The target was the bacterial biotin carboxyl carrier protein of acetyl-CoA carboxylase.

Target sequence: ATALRPSRPEPAQRVPVSDTADGVVAPLFGVAYLQPDPDAPPFVTVGQAITAGTTLCVIEAMKMFHEVRADRDGAVAAILVSTGQEVEAGQELMRIR

Starting minibinder: SYYERRRGAISLEEQERFMRHITKEERPLFRRIARAVRRGASVEDARELFRRYMEGEASLEELVEEFLRKQ

Structure prediction before any mutation:
């Protein structure tokens, strides 16, 4: 399949509403998926080094999806949601350090 | 992949436009639509709901109530 991205290339987003500077938050209400397919390995795992622009997860609503991408280099310190979990806008999904 | 196989509904660009028009008070109505579609409500009906809302045909409350009743 073609590498399809539902999100814009790079939103000008500065400030998640997380309690920590490390937090990556959901941009909208939806269902989180940590892998591109049910049987695929996850986009990232705890401890993994990543760069800005790395896809961390996707949020799906109404058969539309939005890629959530890292906004900086770092390493995945924690993954706070599971595939299939409903998430609210502003909900912390991961921590990157 | 998940997101490639799920195309055929409302585009991401259209959804982002829709979300910018929805007030904070209307956000729970969006959640009700999203949950209903995930549980099997008609995608075509949801697409029509969004079109009618964006064209100003009725309030989101009215459209969602109609949509949910139909399902």

All structures and binding changes here were predicted by computation, not observed in experiments.

The first trial, Arg6Ala+Gln15Asn, scored below the starting design, our template. The binder's Arg6 had formed a salt bridge with target Glu60, and its Gln15 had rested against target Leu28 and Met64. The edits removed a charge and shortened a side chain, but the variant could not be placed reliably, so the cause stayed open.

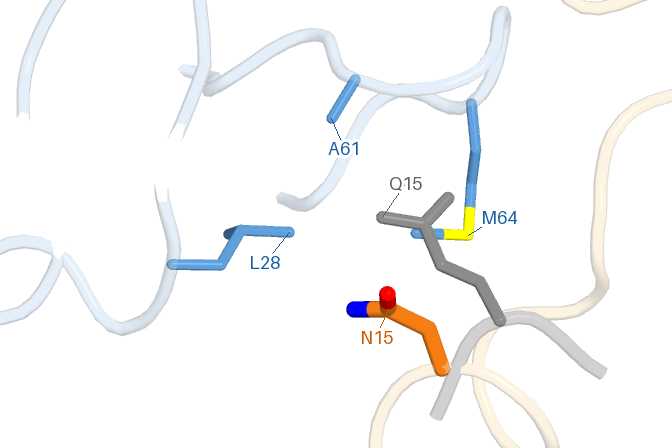
Gln15Asn beside target Leu28, Ala61 and Met64, with the old side chain gray, the new one orange and the target's residues blue. Dashes in these pictures mark polar contacts in a single prediction; the text goes by what most predictions agree on, which may be fewer bonds.

Gln15Val was also predicted to bind worse, again without a dependable structure. Valine is short, branched and less comfortable in a helix, so it may have been a poor substitute at this site in the binder's first helix.

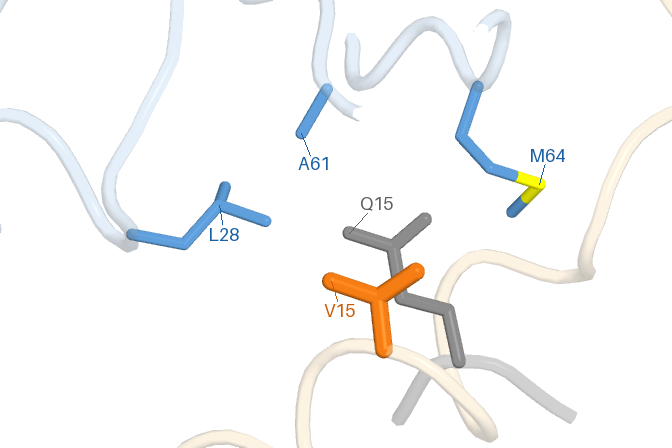
Gln15Val beside target Leu28, Ala61 and Met64.

Arg7Glu+Ala9Gly, in the binder's opening loop, scored above the template and replaced it. Position 7 lost a faint contact with target Phe65, and where alanine had leaned on target Lys63, glycine only brushed Met62 through Met64. Next door, binder Ile10 gained a backbone-to-backbone hydrogen bond with target Met62. Glycine's flexibility may have allowed this, though neither edit was tested alone.

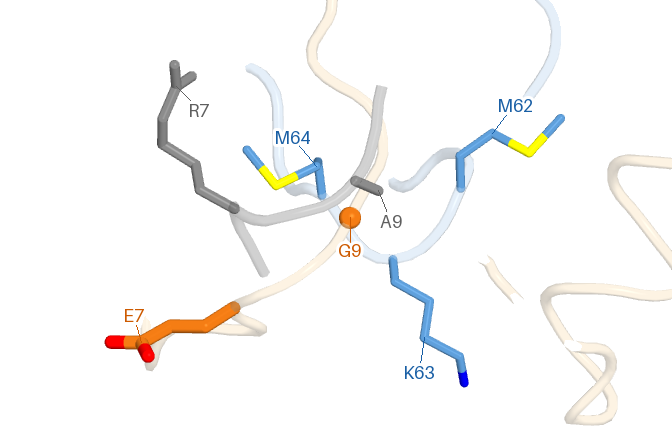
Arg7Glu+Ala9Gly near target Met62, Lys63 and Met64, with the old binder laid onto the new pose.

Gln15Asn, now alone, was expected to reduce affinity. Glutamine had nestled against target Leu28 and Met62, while asparagine, one carbon shorter, hardly reached them, suggesting that length mattered. The binder's Tyr2 and Tyr3 also lost contacts.

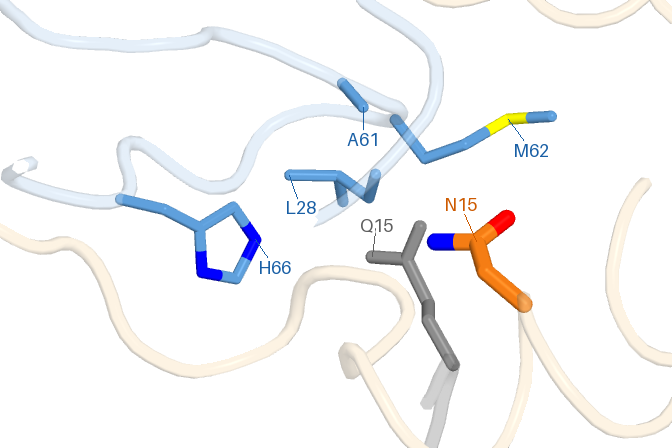
Gln15Asn among target Leu28, Ala61, Met62 and His66.

Arg6Asn+Arg31Lys was predicted to bind better and was carried forward. In this template, binder Arg6 had sat close to target Lys63, positive against positive. Asparagine removed that likely repulsion, settled against target Met64 and Phe65, and hydrogen-bonded to the latter's backbone. In the binder's second helix, Lys31 retained the contact with target Phe29 and the salt bridge with Glu88.

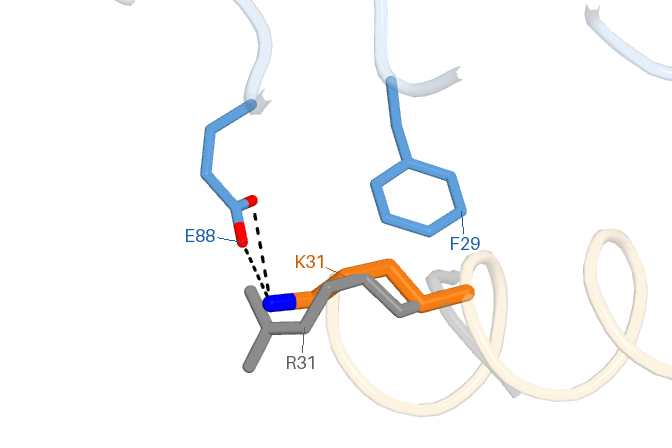
Arg31Lys beside target Phe29 and Glu88.

Arg27Tyr scored above the template and was kept. Arginine had found no lasting partner, whereas tyrosine lay against target Phe29 and hydrogen-bonded to Glu88. A ring with a polar tip apparently suited this mixed patch, enough to offset binder Arg38 losing its links to target Glu60 and Lys63.

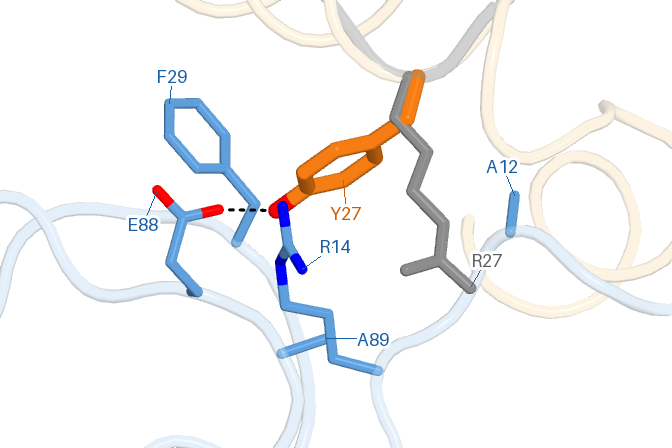
Arg27Tyr near target Phe29, Glu88 and Ala89, with the old binder laid onto the new pose.

Gly9Gln+Gln15Tyr was predicted to bind far worse. Binder Gln9 only grazed target Lys63. The tyrosine added contact with target Met64 but gave up glutamine's hydrogen bond to the backbone of target Ala61. The binder shifted, and its Tyr2 let go of target Pro36 and Phe65, perhaps because the extra bulk could not fit in place.

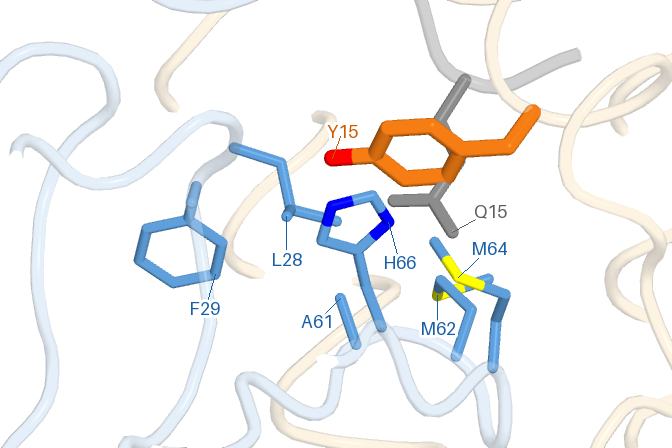
Gln15Tyr among target Leu28, Ala61, Met62 and Met64.

Val37Leu scored below the template. Both side chains met target Met62 and Lys63 from the second helix, and binder Arg38 even regained its salt bridge with target Glu60. The contacts did not explain the loss.

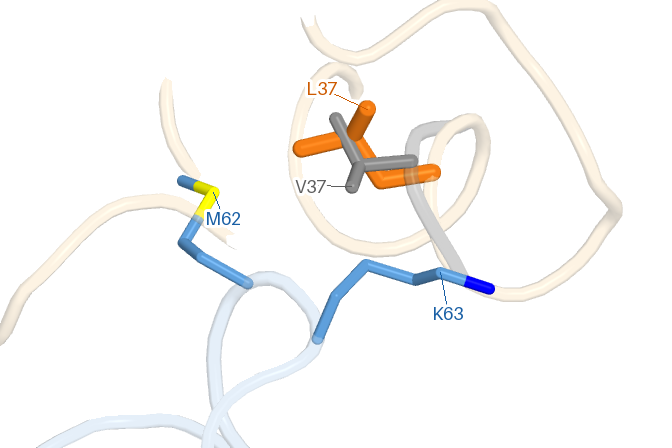
Val37Leu beside target Met62 and Lys63.

Reduced affinity was also expected from Asn6Arg+Lys31Glu. Restoring arginine cost the hydrogen bond to target Phe65's backbone. Glutamate turned the salt bridge with target Glu88 into a meeting of like charges, and binder Tyr27 lost its hold on target Phe29 and Glu88. Either edit could have been responsible.

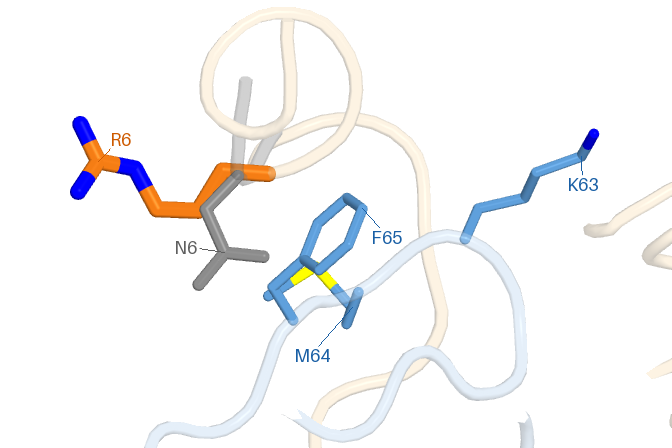
Asn6Arg beside target Lys63, Met64 and Phe65.

Phe30Arg+Phe50Ile scored far below the template. The phenylalanines, from the second and third helices, had both pressed against target Met62, with binder Phe30 also meeting target Phe29. Their replacements made only glancing contact. Methionine sits well against aromatic rings, and together the edits probably dismantled its hydrophobic shelter.

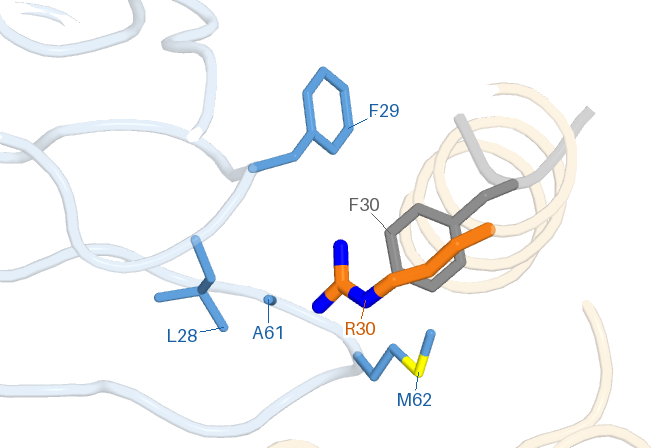
Phe30Arg near target Leu28, Phe29, Ala61 and Met62.

Glu16Gln was expected to enhance affinity and joined the template. Glutamate had made no stable contact from the first helix, and glutamine just reached target Pro27. A neutral amide may have been easier to accommodate there, but with binder Ser1 and Tyr2 losing backbone hydrogen bonds, the contacts explained little.

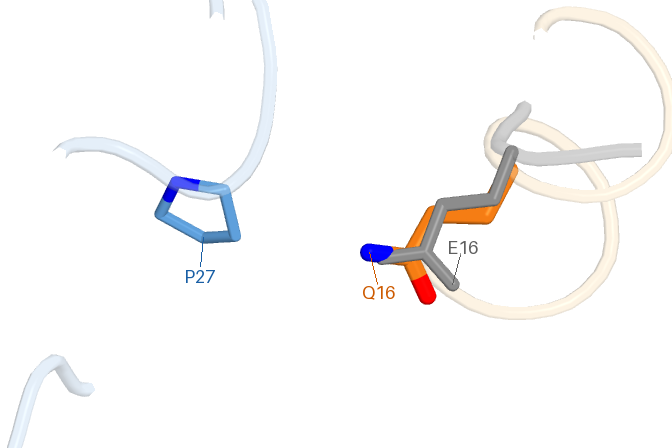
Glu16Gln beside target Pro27.

Leu12Arg+Lys31Glu was predicted to bind far worse, and no trustworthy arrangement emerged. Binder Leu12 had lain against target Leu28 and His66, and binder Lys31 had paired with target Glu88. Putting a charge in a largely nonpolar site plausibly compounded the reversal of a favorable one.

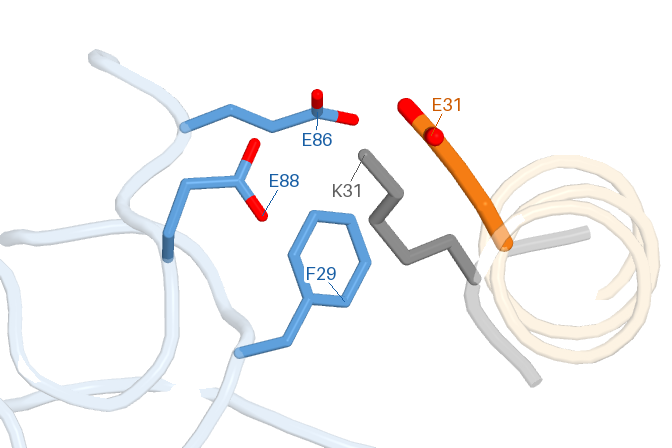
Lys31Glu near target Phe29, Glu86 and Glu88, with the variant laid onto the earlier design's pose.

Tyr2Ile+Ile22His scored far below the template. Binder Tyr2 had spanned target Pro36, Asp37 and Phe65, while isoleucine found only target Val58. Position 22, in a loop, made no persistent contact either way. That pointed to the lost ring, although histidine could have disturbed the binder's own fold.

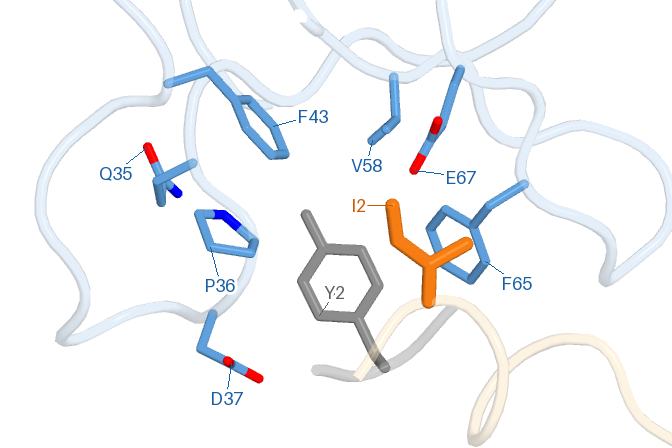
Tyr2Ile among target Pro36, Asp37, Val58 and Phe65.

For Arg20Asn+Phe50Trp, the expected drop in affinity was large. Asparagine lost the contact that binder Arg20 had made with target Arg14, while tryptophan still met target Met62. The larger ring may have crowded the binder's helices, but the contacts gave no clear reason for so steep a fall.

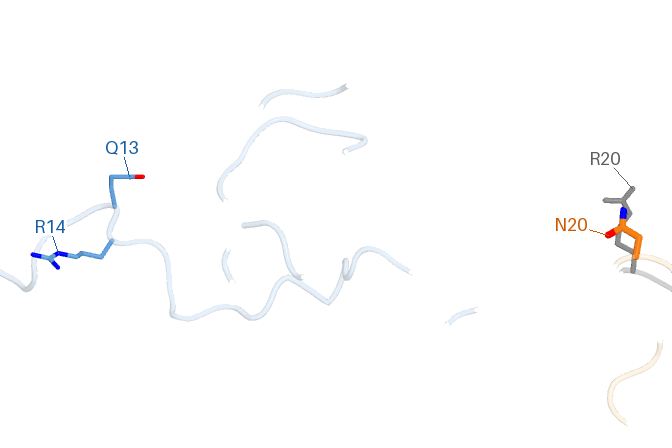
Arg20Asn near target Gln13 and Arg14.

Met19Glu+Ile33Ala was predicted to bind better and became the template. Unlike the unengaged methionine, binder Glu19 lay along target Leu28 and hydrogen-bonded to the backbone of Phe29, a natural role for a carboxylate. Alanine largely withdrew from target Met62. Elsewhere, binder Tyr2 and Arg5 engaged target Glu67 and Phe65, respectively, while binder Gln15 and Tyr27 lost their hydrogen bonds to target Ala61 and Glu88. The gain could not be assigned to either edit alone.

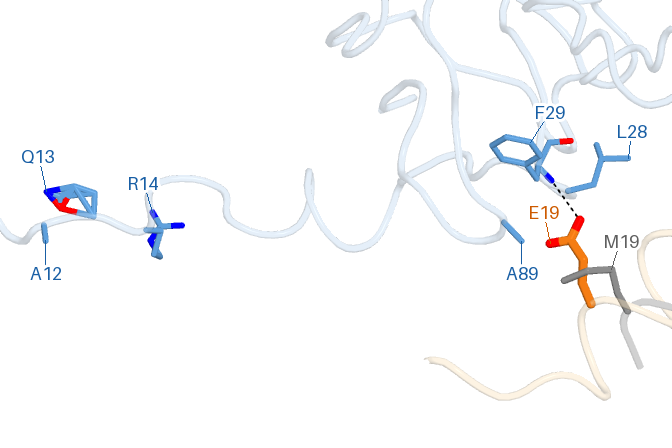
Met19Glu near target Arg14, Leu28 and Phe29.

Lys31Arg scored below the template. Arginine kept both the contact with target Phe29 and the salt bridge with Glu88, but binder Tyr27 lost a hydrogen bond to target Ala89's backbone, and binder Tyr2 traded target Glu67 for Tyr33 and Gln35. Charge was apparently not enough, and the slimmer lysine may have fitted its neighbors better.

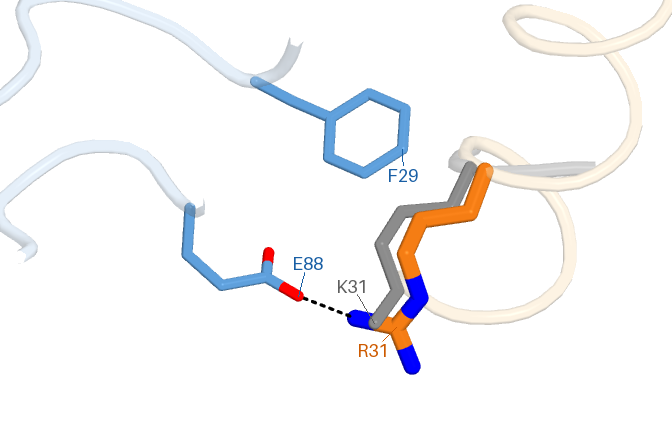
Lys31Arg beside target Phe29 and Glu88.

Lys31Tyr was predicted to bind far worse. The ring touched target Phe29 and Glu88 but could form no salt bridge, and the binder's opening loop lost contacts with target Glu67 and Phe65. Filling the space seemed no substitute for a positive charge.

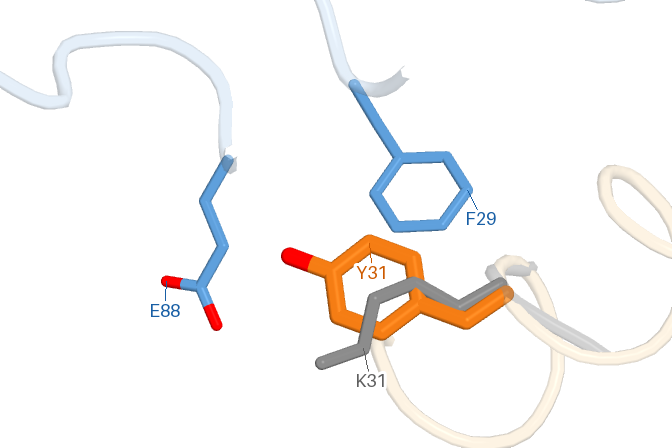
Lys31Tyr beside target Phe29 and Glu88.

The best design therefore carried Arg6Asn+Arg7Glu+Ala9Gly+Glu16Gln+Met19Glu+Arg27Tyr+Arg31Lys+Ile33Ala. It was predicted to bind far better than the start, with a confidently modelled interface.

Its sequence was: SYYERNEGGISLEEQQRFERHITKEEYPLFKRAARAVRRGASVEDARELFRRYMEGEASLEELVEEFLRKQ

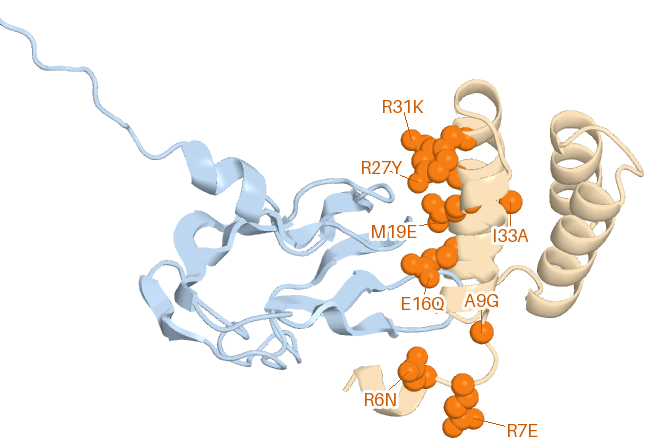
The whole final complex, with the target pale blue, the binder pale orange and side chains that differ from the start as orange spheres.

So what did this target want? The predictions favored hydrophobic cover for target Met62 and Phe29, supplied by binder Phe30, Ala34, Val37 and Phe50, with binder Leu12 against target Leu28. Beside that patch they favored positive charge: binder Lys31, in preference to arginine, faced target Glu88, while the unedited Arg35 and Arg38 faced target Glu86.

They also favored polar groups that could reach the target's backbone. In the best design, binder Asn6 bonded to target Phe65, Gln16 to target Pro27, Gln15 and Glu19 to target Phe29, and Tyr27 to target Ala89. The preferred opening loop had an aromatic ring at position 2 and glycine at 9, though that evidence came from paired edits.

The changes to avoid, by these predictions, were shortening binder Gln15, enlarging Val37 to leucine, and removing or reversing the charge at 31. Paired edits argued, less directly, against arginine at binder positions 6, 12 or 30, a bulky ring at 15, and replacing Tyr2, Arg20 or Phe50.